# Antibody Fv designs against a phage protein from Eubacteriales

Target sequence: MEIMQVHQMITECWQLYKEYYSKELTDSEFEQVYQKASILAEKYENHSFATAMICAVVNELGEIGKRKRQREGGEDI

Starting Fv, numbered sequentially along each chain: VH: QVQLQESGPGLVKPSETLSLTCAVSGYPIQVIIMWGWIRQPPGKGLEWIGSIYFRGKTGYNPSLKSRVTISVDTSKNQFSLKLSSVTAADTAVYYCAGGWLFFRVFKNWGQGTLVTVSS VL: QSVLTQPPSVSAAPGQKVTISCSGSSSNTGSDDVSWYQQLPGTAPKLLIYDNSKRPSGIPDRFSGSKSGTSATLGITGLQTGDEADYYCGTEDKKGLFVFGGGTKLEIK

Modelled complex:
């Protein structure tokens, strides 16, 4: 990927994160995240760097809710 | 709406290769979603066969690993199962399924196809 | 290999409640999240609970899930005859390999 194309891809990953950043997403919101992430991955022809960045964003959006529940549940593991 | 449909022969002879295809419609196959095969022998429980996910990485049930291959054909929007050297113990309903990789769950399921291994 | 232990069957009358347990062993207790699947007679499994306690859209709140230590529990209240099905827990083991429980048949009187 060219440097400007990489910049665009990272910007789109940021926009995905920013749009769905929340303490806990609903089932419907996760479906939207997966749908948008898949379109983005396809746009970059599943390029290894793009899919790694997209997967990291999706996983972090899921982790936010888990970290909150674990702290509110009283035990860290 | 995502729909999954299994296809392949319902009868396979012992020692041959069981070959199934899952057609995915209503959604392009997604490298960040987990796609899997699960089987259920008649009157028995569910057994995970294997999954394919992120950039074609695979995971297989250790009891089947030497005989199993799962692959994706993005141009046909399909994924497939090959199980070699079958015996009567491989007679089961075979399901394809897909779901959220982060939660490690199978959210969408095909209807299942019975494969009988018999002479 | 990973094993998740479920009771083979449970039964109750319509309107009552039941719980279904899912017990892990030391080899599969490192997994964090449990999912539950309902299989109505003659149909494919359906995701009922994910992330230990979350319901997908369309699953009524009389279905609940919880996890404590290495054990998970599916709770069903207000039982209906249409709930008669097989119920499976599922999780990843510590090696990243998926495993289903043996299944529990729910019989409604």
């Amino acid at each position: 990927m060219e440097i400007m194309q990489v910049h665009q891809m990272i910007t789109e990953c940021w926009q995905l994160y920013k749009e769905y950043y929340s303490k806990e997403l609903t089932d419907s919101e996760f479906e939207q995240v997966y749908q948008k992430a898949s379109i983005l991955a396809e746009k970059y022809e599943n390029h290894s760097f793009a899919t790694a960045m997209i997967c990291a964003v999706v996983n972090e959006l899921g982790e936010i809710g888990k970290r909150k529940r674990q702290r509110e549940g009283g035990e860290d593991i | 709406q995502v729909q999954l449909q299994e296809s392949g022969p319902g009868l396979v002879k012992p020692s041959e290769t069981l070959s199934l295809t899952c057609a995915v419609s209503g959604y392009p196959i997604q490298v960040i979603i987990m796609w899997g095969w699960i089987r259920q022998p008649p009157g028995k429980g569910l057994e995970w066969i294997g999954s394919i996910y992120f950039r074609g990485k695979t995971g297989y049930n250790p009891s089947l690993k030497s005989r199993v291959t799962i692959s994706v054909d993005t141009s046909k929007n399909q994924f497939s199962l090959k199980l070699s050297s079958v015996t009567a113990a491989d007679t089961a309903v075979y399901y394809c399924a897909g779901g959220w990789l982060f939660f490690r769950v199978f959210k969408n399921w095909g209807q299942g196809t019975l494969v009988t291994v018999s002479s | 290999q990973s094993v998740l232990t479920q009771p083979p069957s449970v039964s109750a009358a319509p309107g009552q409640k039941v719980t279904i347990s899912c017990s892990g062993s030391s080899s599969n207790t490192g997994s964090d999240d449990v999912s539950w699947y309902q299989q109505l007679p003659g149909t494919a499994p359906k995701l009922l609970i994910y992330d230990n306690s979350k319901r997908p859209s369309g699953i009524p709140d009389r279905f609940s899930g919880s996890k404590s230590g290495t054990s998970a529990t599916l709770g069903i209240t207000g039982l209906q005859t249409g709930d008669e099905a097989d119920y499976y827990c599922g999780t990843e083991d510590k090696k990243g390999l998926f495993v289903f429980g043996g299944g529990t048949k729910l019989e409604i009187k």

All structures and binding changes were computational predictions, unconfirmed by measurement.

## Heavy-chain Tyr27 to Thr and Phe103 to Val

This pair was predicted to weaken binding greatly. Tyr27 (CDR-H1) had packed against target Gln35 and hydrogen-bonded to its backbone, while Phe103 (CDR-H3) had met target Phe30. The smaller side chains may have fallen short, but no reliable pose emerged.

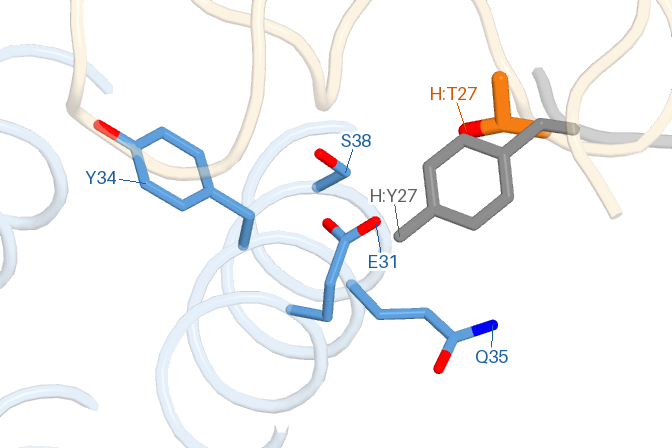
Heavy-chain Tyr27 to Thr, overlaid on the earlier pose near target Tyr34 and Gln35 (old side chain gray, new orange, target blue). Here and below, any dashes link polar atoms that lie close in one sampled model; the text goes by what most predictions agree on, which may be fewer bonds.

## Heavy-chain Phe102 to Asn; light-chain Tyr50 to His, Pro56 to Ile and Ser57 to Gly

Predicted affinity was lower. Phe102 (CDR-H3) had rested on target Asn59, Gly62, Glu63 and Lys66. Framework Tyr50 and CDR-L2 Pro56 had grazed target Asp27, to which Ser57 hydrogen-bonded. Glycine lacks serine's hydroxyl, but the new pose was too uncertain to interpret.

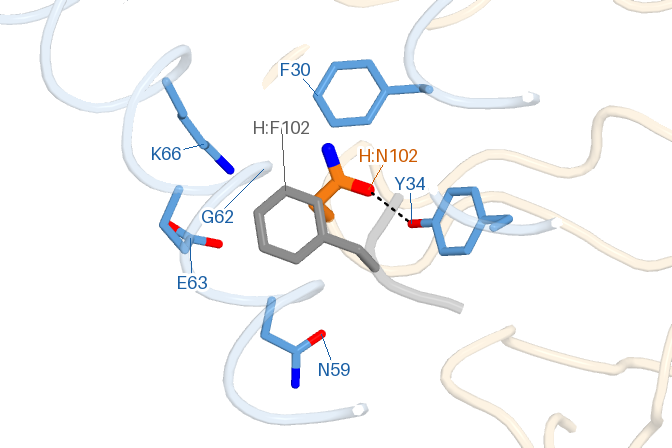
Heavy-chain Phe102 to Asn, with target Asn59, Gly62 and Lys66.

## Heavy-chain Tyr27 to Gly; light-chain Pro56 to Asn

The calculation strongly disfavored this design and again found no dependable pose. Pro56 had made little contact, so removal of the Tyr27 ring from target Gln35 seemed the likelier cause.

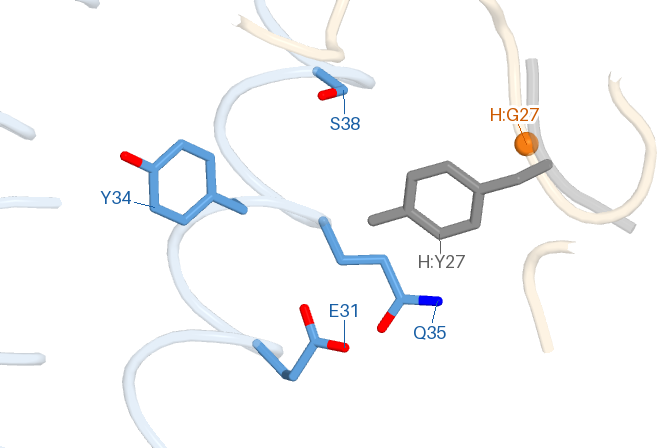
Heavy-chain Tyr27 to Gly, overlaid on the earlier pose near target Tyr34 and Gln35.

## Heavy-chain Gln30 to Ser and Ile33 to Tyr

These CDR-H1 replacements were predicted to strengthen binding greatly, giving a new running best. Ser30 kept glutamine's packing on target Ser38 and added a hydrogen bond. Tyr33 retained the contact with target Tyr34 and also packed against and hydrogen-bonded to Glu31. The two hydroxyls plausibly helped offset a lost salt bridge between heavy-chain Lys107 and target Asp27.

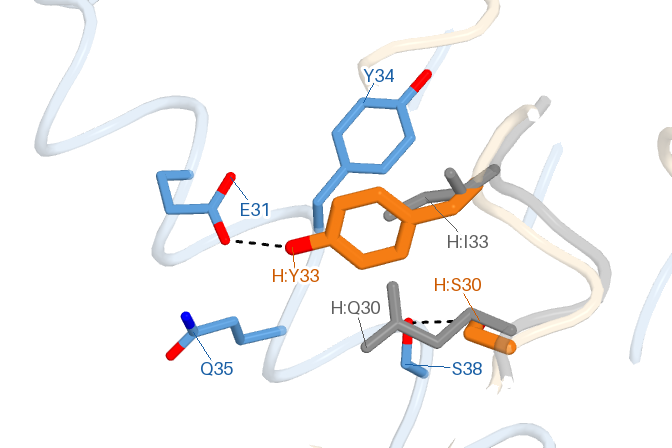
Heavy-chain Gln30 to Ser and Ile33 to Tyr, with target Glu31, Tyr34 and Ser38.

## Heavy-chain Phe102 to Gln; light-chain Ser53 to Asn

Predicted affinity fell sharply. Gln102 met target Val58 and hydrogen-bonded to Asn59, but gave up phenylalanine's contacts with Phe30, Tyr34, Gly62, Glu63 and Lys66, probably a poor exchange in this pose. Position 53 (CDR-L2) had no stable contact before or after.

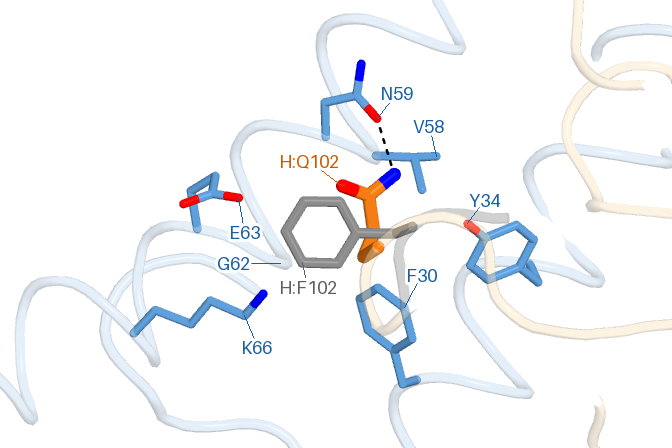
Heavy-chain Phe102 to Gln, with target Phe30, Val58 and Asn59.

## Heavy-chain Tyr33 to Met and Leu101 to Val

The pair was computed to be unfavorable. Met33 still touched target Tyr34 but lost Glu31, having no hydroxyl to offer the carboxylate. Val101 (CDR-H3) preserved leucine's backbone hydrogen bond to target Tyr34, pointing tentatively to position 33.

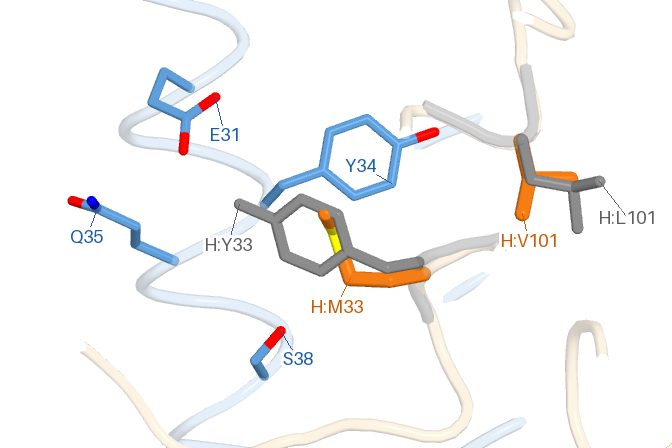
Heavy-chain Tyr33 to Met and Leu101 to Val, with target Glu31 and Tyr34.

## Heavy-chain Pro28 to Asn, Ser30 to Gln, Phe54 to Tyr and Phe102 to Gln

Predicted affinity was higher, and this design became the running best. The pose shifted. Pro28 (CDR-H1) had only packed on target Glu42, whereas Asn28 hydrogen-bonded to Ser38, Glu42 and Asn46. Gln30 moved from target Ser38 to Asn46, and Tyr54 (CDR-H2) kept Cys55 but left Thr51 and Ala52. Gln102 now hydrogen-bonded to target Tyr34, Asn59 and, through its backbone, Lys66, suggesting that its value depended on the pose. These polar gains may have outweighed the lost bond from heavy-chain Tyr33 to target Glu31.

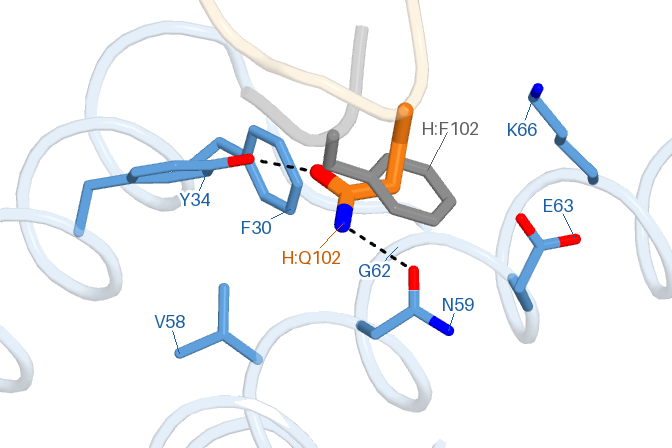
Heavy-chain Phe102 to Gln, with target Tyr34, Asn59 and Lys66.

## Heavy-chain Tyr27 to Phe and Tyr54 to Phe; light-chain Ser31 to Gly and Lys54 to Tyr

Together these were predicted to weaken binding. Phe27 preserved packing on target Tyr34 and Ser38, but heavy-chain Phe54 lost Cys55. Light-chain Tyr54 (CDR-L2) traded a salt bridge to target Glu24 for contact with Arg69, and position 31 (CDR-L1) still made no steady contact. Polar bonds to target Asp27 also disappeared, leaving no single clear cause.

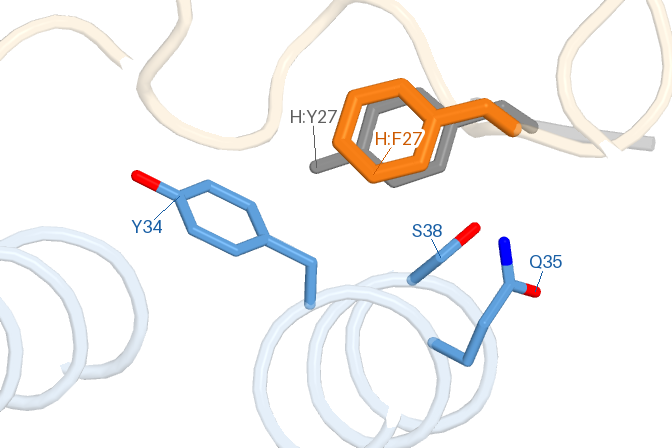
Heavy-chain Tyr27 to Phe, with target Tyr34 and Ser38.

## Light-chain Tyr50 to Phe and Arg55 to Met

The calculation disfavored this pair. Phe50 still packed on target Asp27, and position 55 (CDR-L2) still only brushed it. Heavy-chain Lys107 switched its salt bridge from target Asp27 to Glu31, but the contacts offered little explanation.

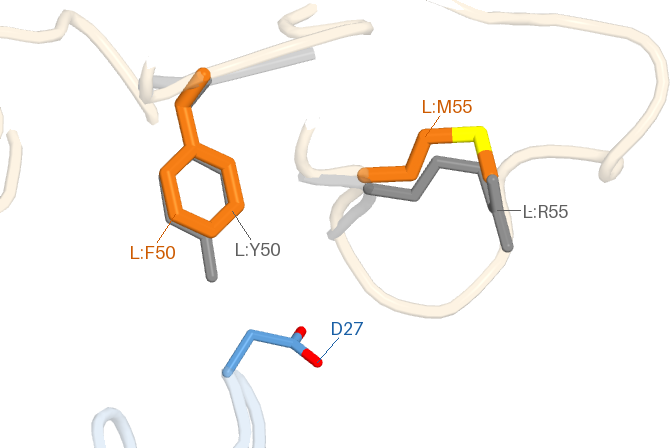
Light-chain Tyr50 to Phe and Arg55 to Met, with target Asp27.

## Heavy-chain Ile32 to Val and Gln102 to Trp

Predicted affinity dropped. Val32 (CDR-H1) kept target Cys55 and Val58, exchanging Asn59 for Tyr34. Trp102 packed broadly but lost glutamine's hydrogen bonds. Its bulk may also have disturbed heavy-chain Trp100, which left target Phe30 and Glu31.

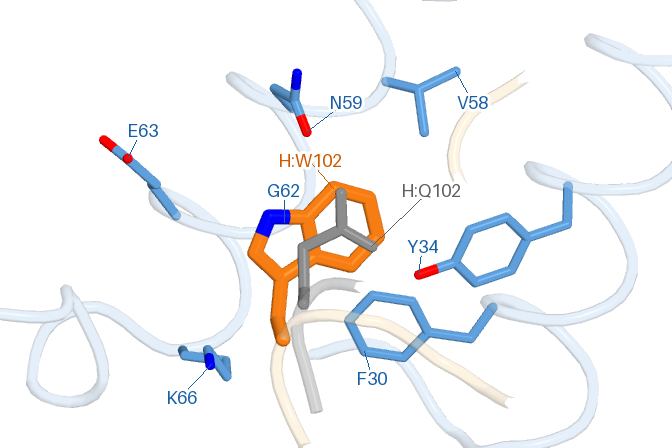
Heavy-chain Gln102 to Trp, with target Phe30, Tyr34 and Val58.

## Heavy-chain Asn28 to Ser and Tyr54 to His

This design was computed to be strongly unfavorable. Ser28 retained bonds to target Ser38 and Asn46 but lost Glu42, perhaps being too short to bridge them all. His54 still met target Cys55. Elsewhere, heavy-chain Gln102 lost its bond to target Asn59.

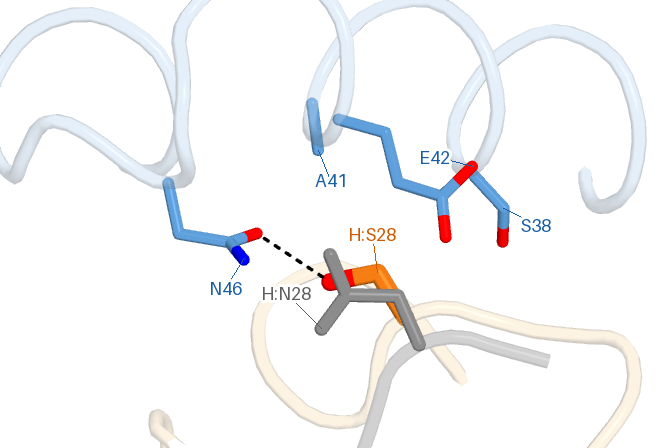
Heavy-chain Asn28 to Ser, with target Ser38, Glu42 and Asn46.

## Heavy-chain Ile32 to Asn; light-chain Lys54 to Tyr

The calculation favored this pair, which became the running best. Asn32 kept packing on target Cys55 and Val58, exchanged Asn59 for Tyr34, and hydrogen-bonded to the Cys55 backbone, as isoleucine's side chain cannot. Tyr54 gave up the salt bridge to target Glu24 but replaced a like charge beside Arg69 with packing. Light-chain Tyr50 and heavy-chain Phe103 also engaged that arginine. Tyr54 had appeared in a disfavored design, so its benefit may have depended on the accompanying replacements.

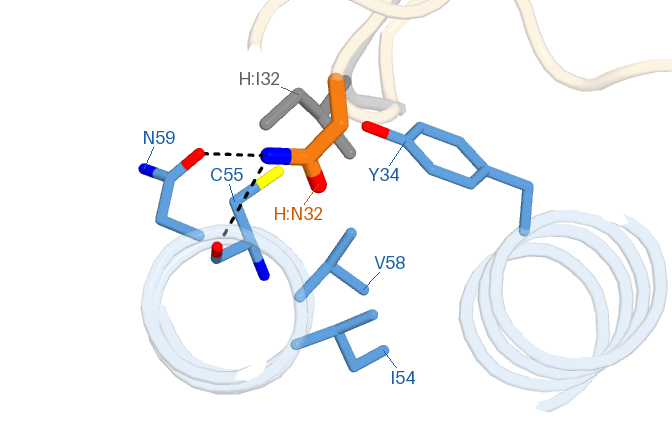
Heavy-chain Ile32 to Asn, with target Tyr34, Cys55 and Val58.

## Heavy-chain Trp100 to Tyr; light-chain Tyr50 to Phe, Tyr54 to Arg and Arg55 to Lys

These replacements were predicted to weaken binding. Tyr100 (CDR-H3) gained hydrogen bonds to target Asp27 but lost Glu31. Phe50, lacking a hydroxyl, lost its bonds to target Asp27 and Arg69. Arg54 bonded to the target Leu25 backbone but restored a probably repulsive charge beside Arg69. Lys55 remained peripheral.

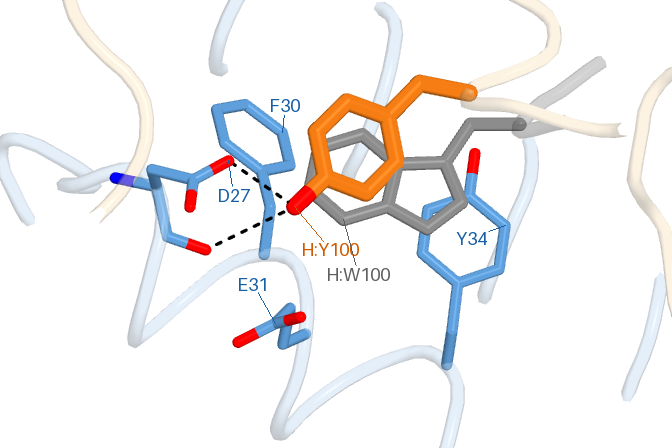
Heavy-chain Trp100 to Tyr, with target Asp27, Phe30 and Glu31.

## Heavy-chain Val31 to Ala and Lys107 to Ser

Predicted affinity was much lower. Ala31 (CDR-H1) touched target Ser38 instead of Ala37, and Ser107 (CDR-H3) lost the salt bridges to Asp27 and Glu31. Removing the charge facing this acidic patch probably contributed, although heavy-chain Asn32 also lost its bond to target Cys55.

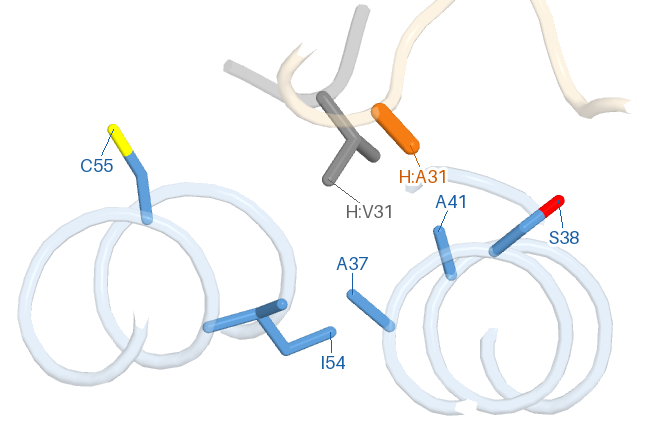
Heavy-chain Val31 to Ala, with target Ala37 and Ser38.

## Heavy-chain Tyr33 to Lys and Trp100 to Ile; light-chain Asp33 to Ile and Tyr54 to Asn

The combination was computed to be unfavorable. In a shifted pose, Lys33 kept target Tyr34, but the smaller Ile100 lost Glu31. Light-chain Ile33 (CDR-L1) forfeited the salt bridge to target Lys66, and Asn54 left Arg69. Any of these losses could have contributed.

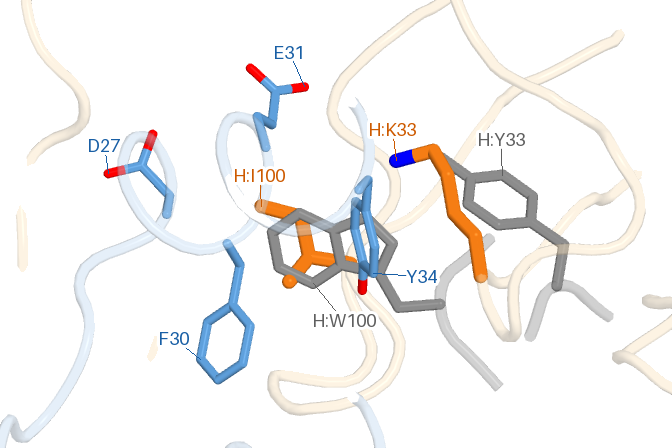
Heavy-chain Trp100 to Ile and Tyr33 to Lys, with target Glu31 and Tyr34.

## Heavy-chain Tyr33 to Ala and Trp100 to Met; light-chain Asp33 to Trp and Arg55 to His

Binding was predicted to weaken markedly. Met100 retained tryptophan's partners, but Ala33 scarcely reached target Tyr34. Light-chain Trp33 replaced the salt bridge to target Lys66 with packing on Lys66 and Gln70, while His55 stayed marginal. The pose shifted and CDR-H1 lost hydrogen bonds to target Glu42 and Cys55, suggesting wider disruption.

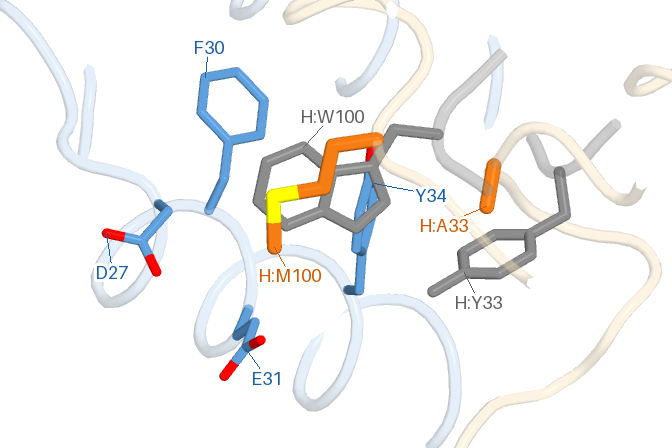
Heavy-chain Trp100 to Met and Tyr33 to Ala, with target Phe30 and Tyr34.

## Heavy-chain Tyr27 to His; light-chain Tyr50 to Asn

The calculation disfavored these replacements. His27 kept target Tyr34 but lost Ser38, and neighboring Asn28 left target Glu42. Asn50 lost tyrosine's hydrogen bonds to target Asp27 and Arg69, probably being too short to span them.

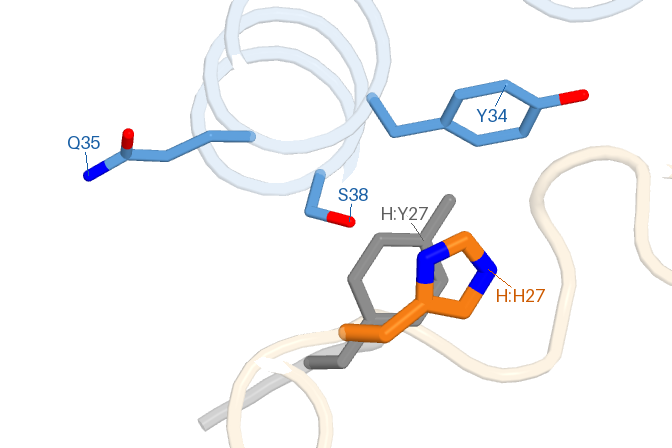
Heavy-chain Tyr27 to His, with target Tyr34 and Ser38.

## Final design and what the predictions favored

The overall best carried heavy-chain Asn28, Asn32, Tyr33, Tyr54 and Gln102 with light-chain Tyr54. Its modelled interface was confident, and its predicted affinity was far above that of the starting design.

Final sequence: VH: QVQLQESGPGLVKPSETLSLTCAVSGYNIQVNYMWGWIRQPPGKGLEWIGSIYYRGKTGYNPSLKSRVTISVDTSKNQFSLKLSSVTAADTAVYYCAGGWLQFRVFKNWGQGTLVTVSS VL: QSVLTQPPSVSAAPGQKVTISCSGSSSNTGSDDVSWYQQLPGTAPKLLIYDNSYRPSGIPDRFSGSKSGTSATLGITGLQTGDEADYYCGTEDKKGLFVFGGGTKLEIK

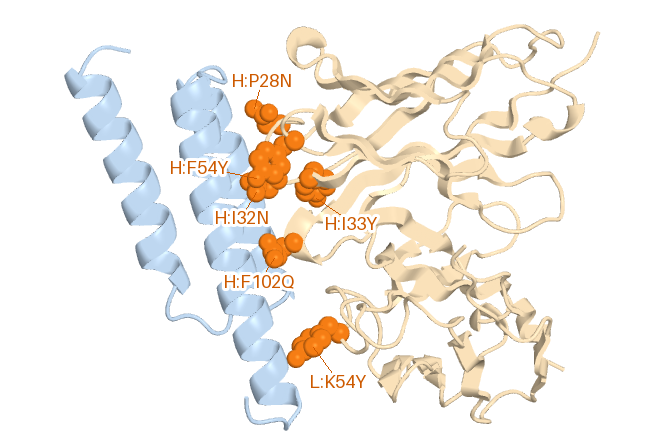
The final complex, with target pale blue, binder pale orange and changed side chains as orange spheres.

No replacement was tested alone, so these preferences remained inferences. On the heavy chain, the predictions favored large aromatics at 27, 33 and 100 around target Tyr34, with Phe103 against Phe30, Lys66 and Arg69. They also favored amides: Asn28 for target Glu42 and Asn46, Asn32 for the Cys55 backbone and, depending on the pose, Gln102 near Glu63 and Lys66.

Complementary charge was favored, with heavy-chain Lys107 facing target Asp27 and Glu31, and light-chain Asp33 and Asp51 facing Lys66 and Arg69. Light-chain Tyr50 supplied a hydroxyl between target Asp27 and Arg69, and Tyr54 offered that arginine an uncharged ring. The predictions argued against shrinking the aromatics, removing these charged partners or placing positive charge beside target Arg69.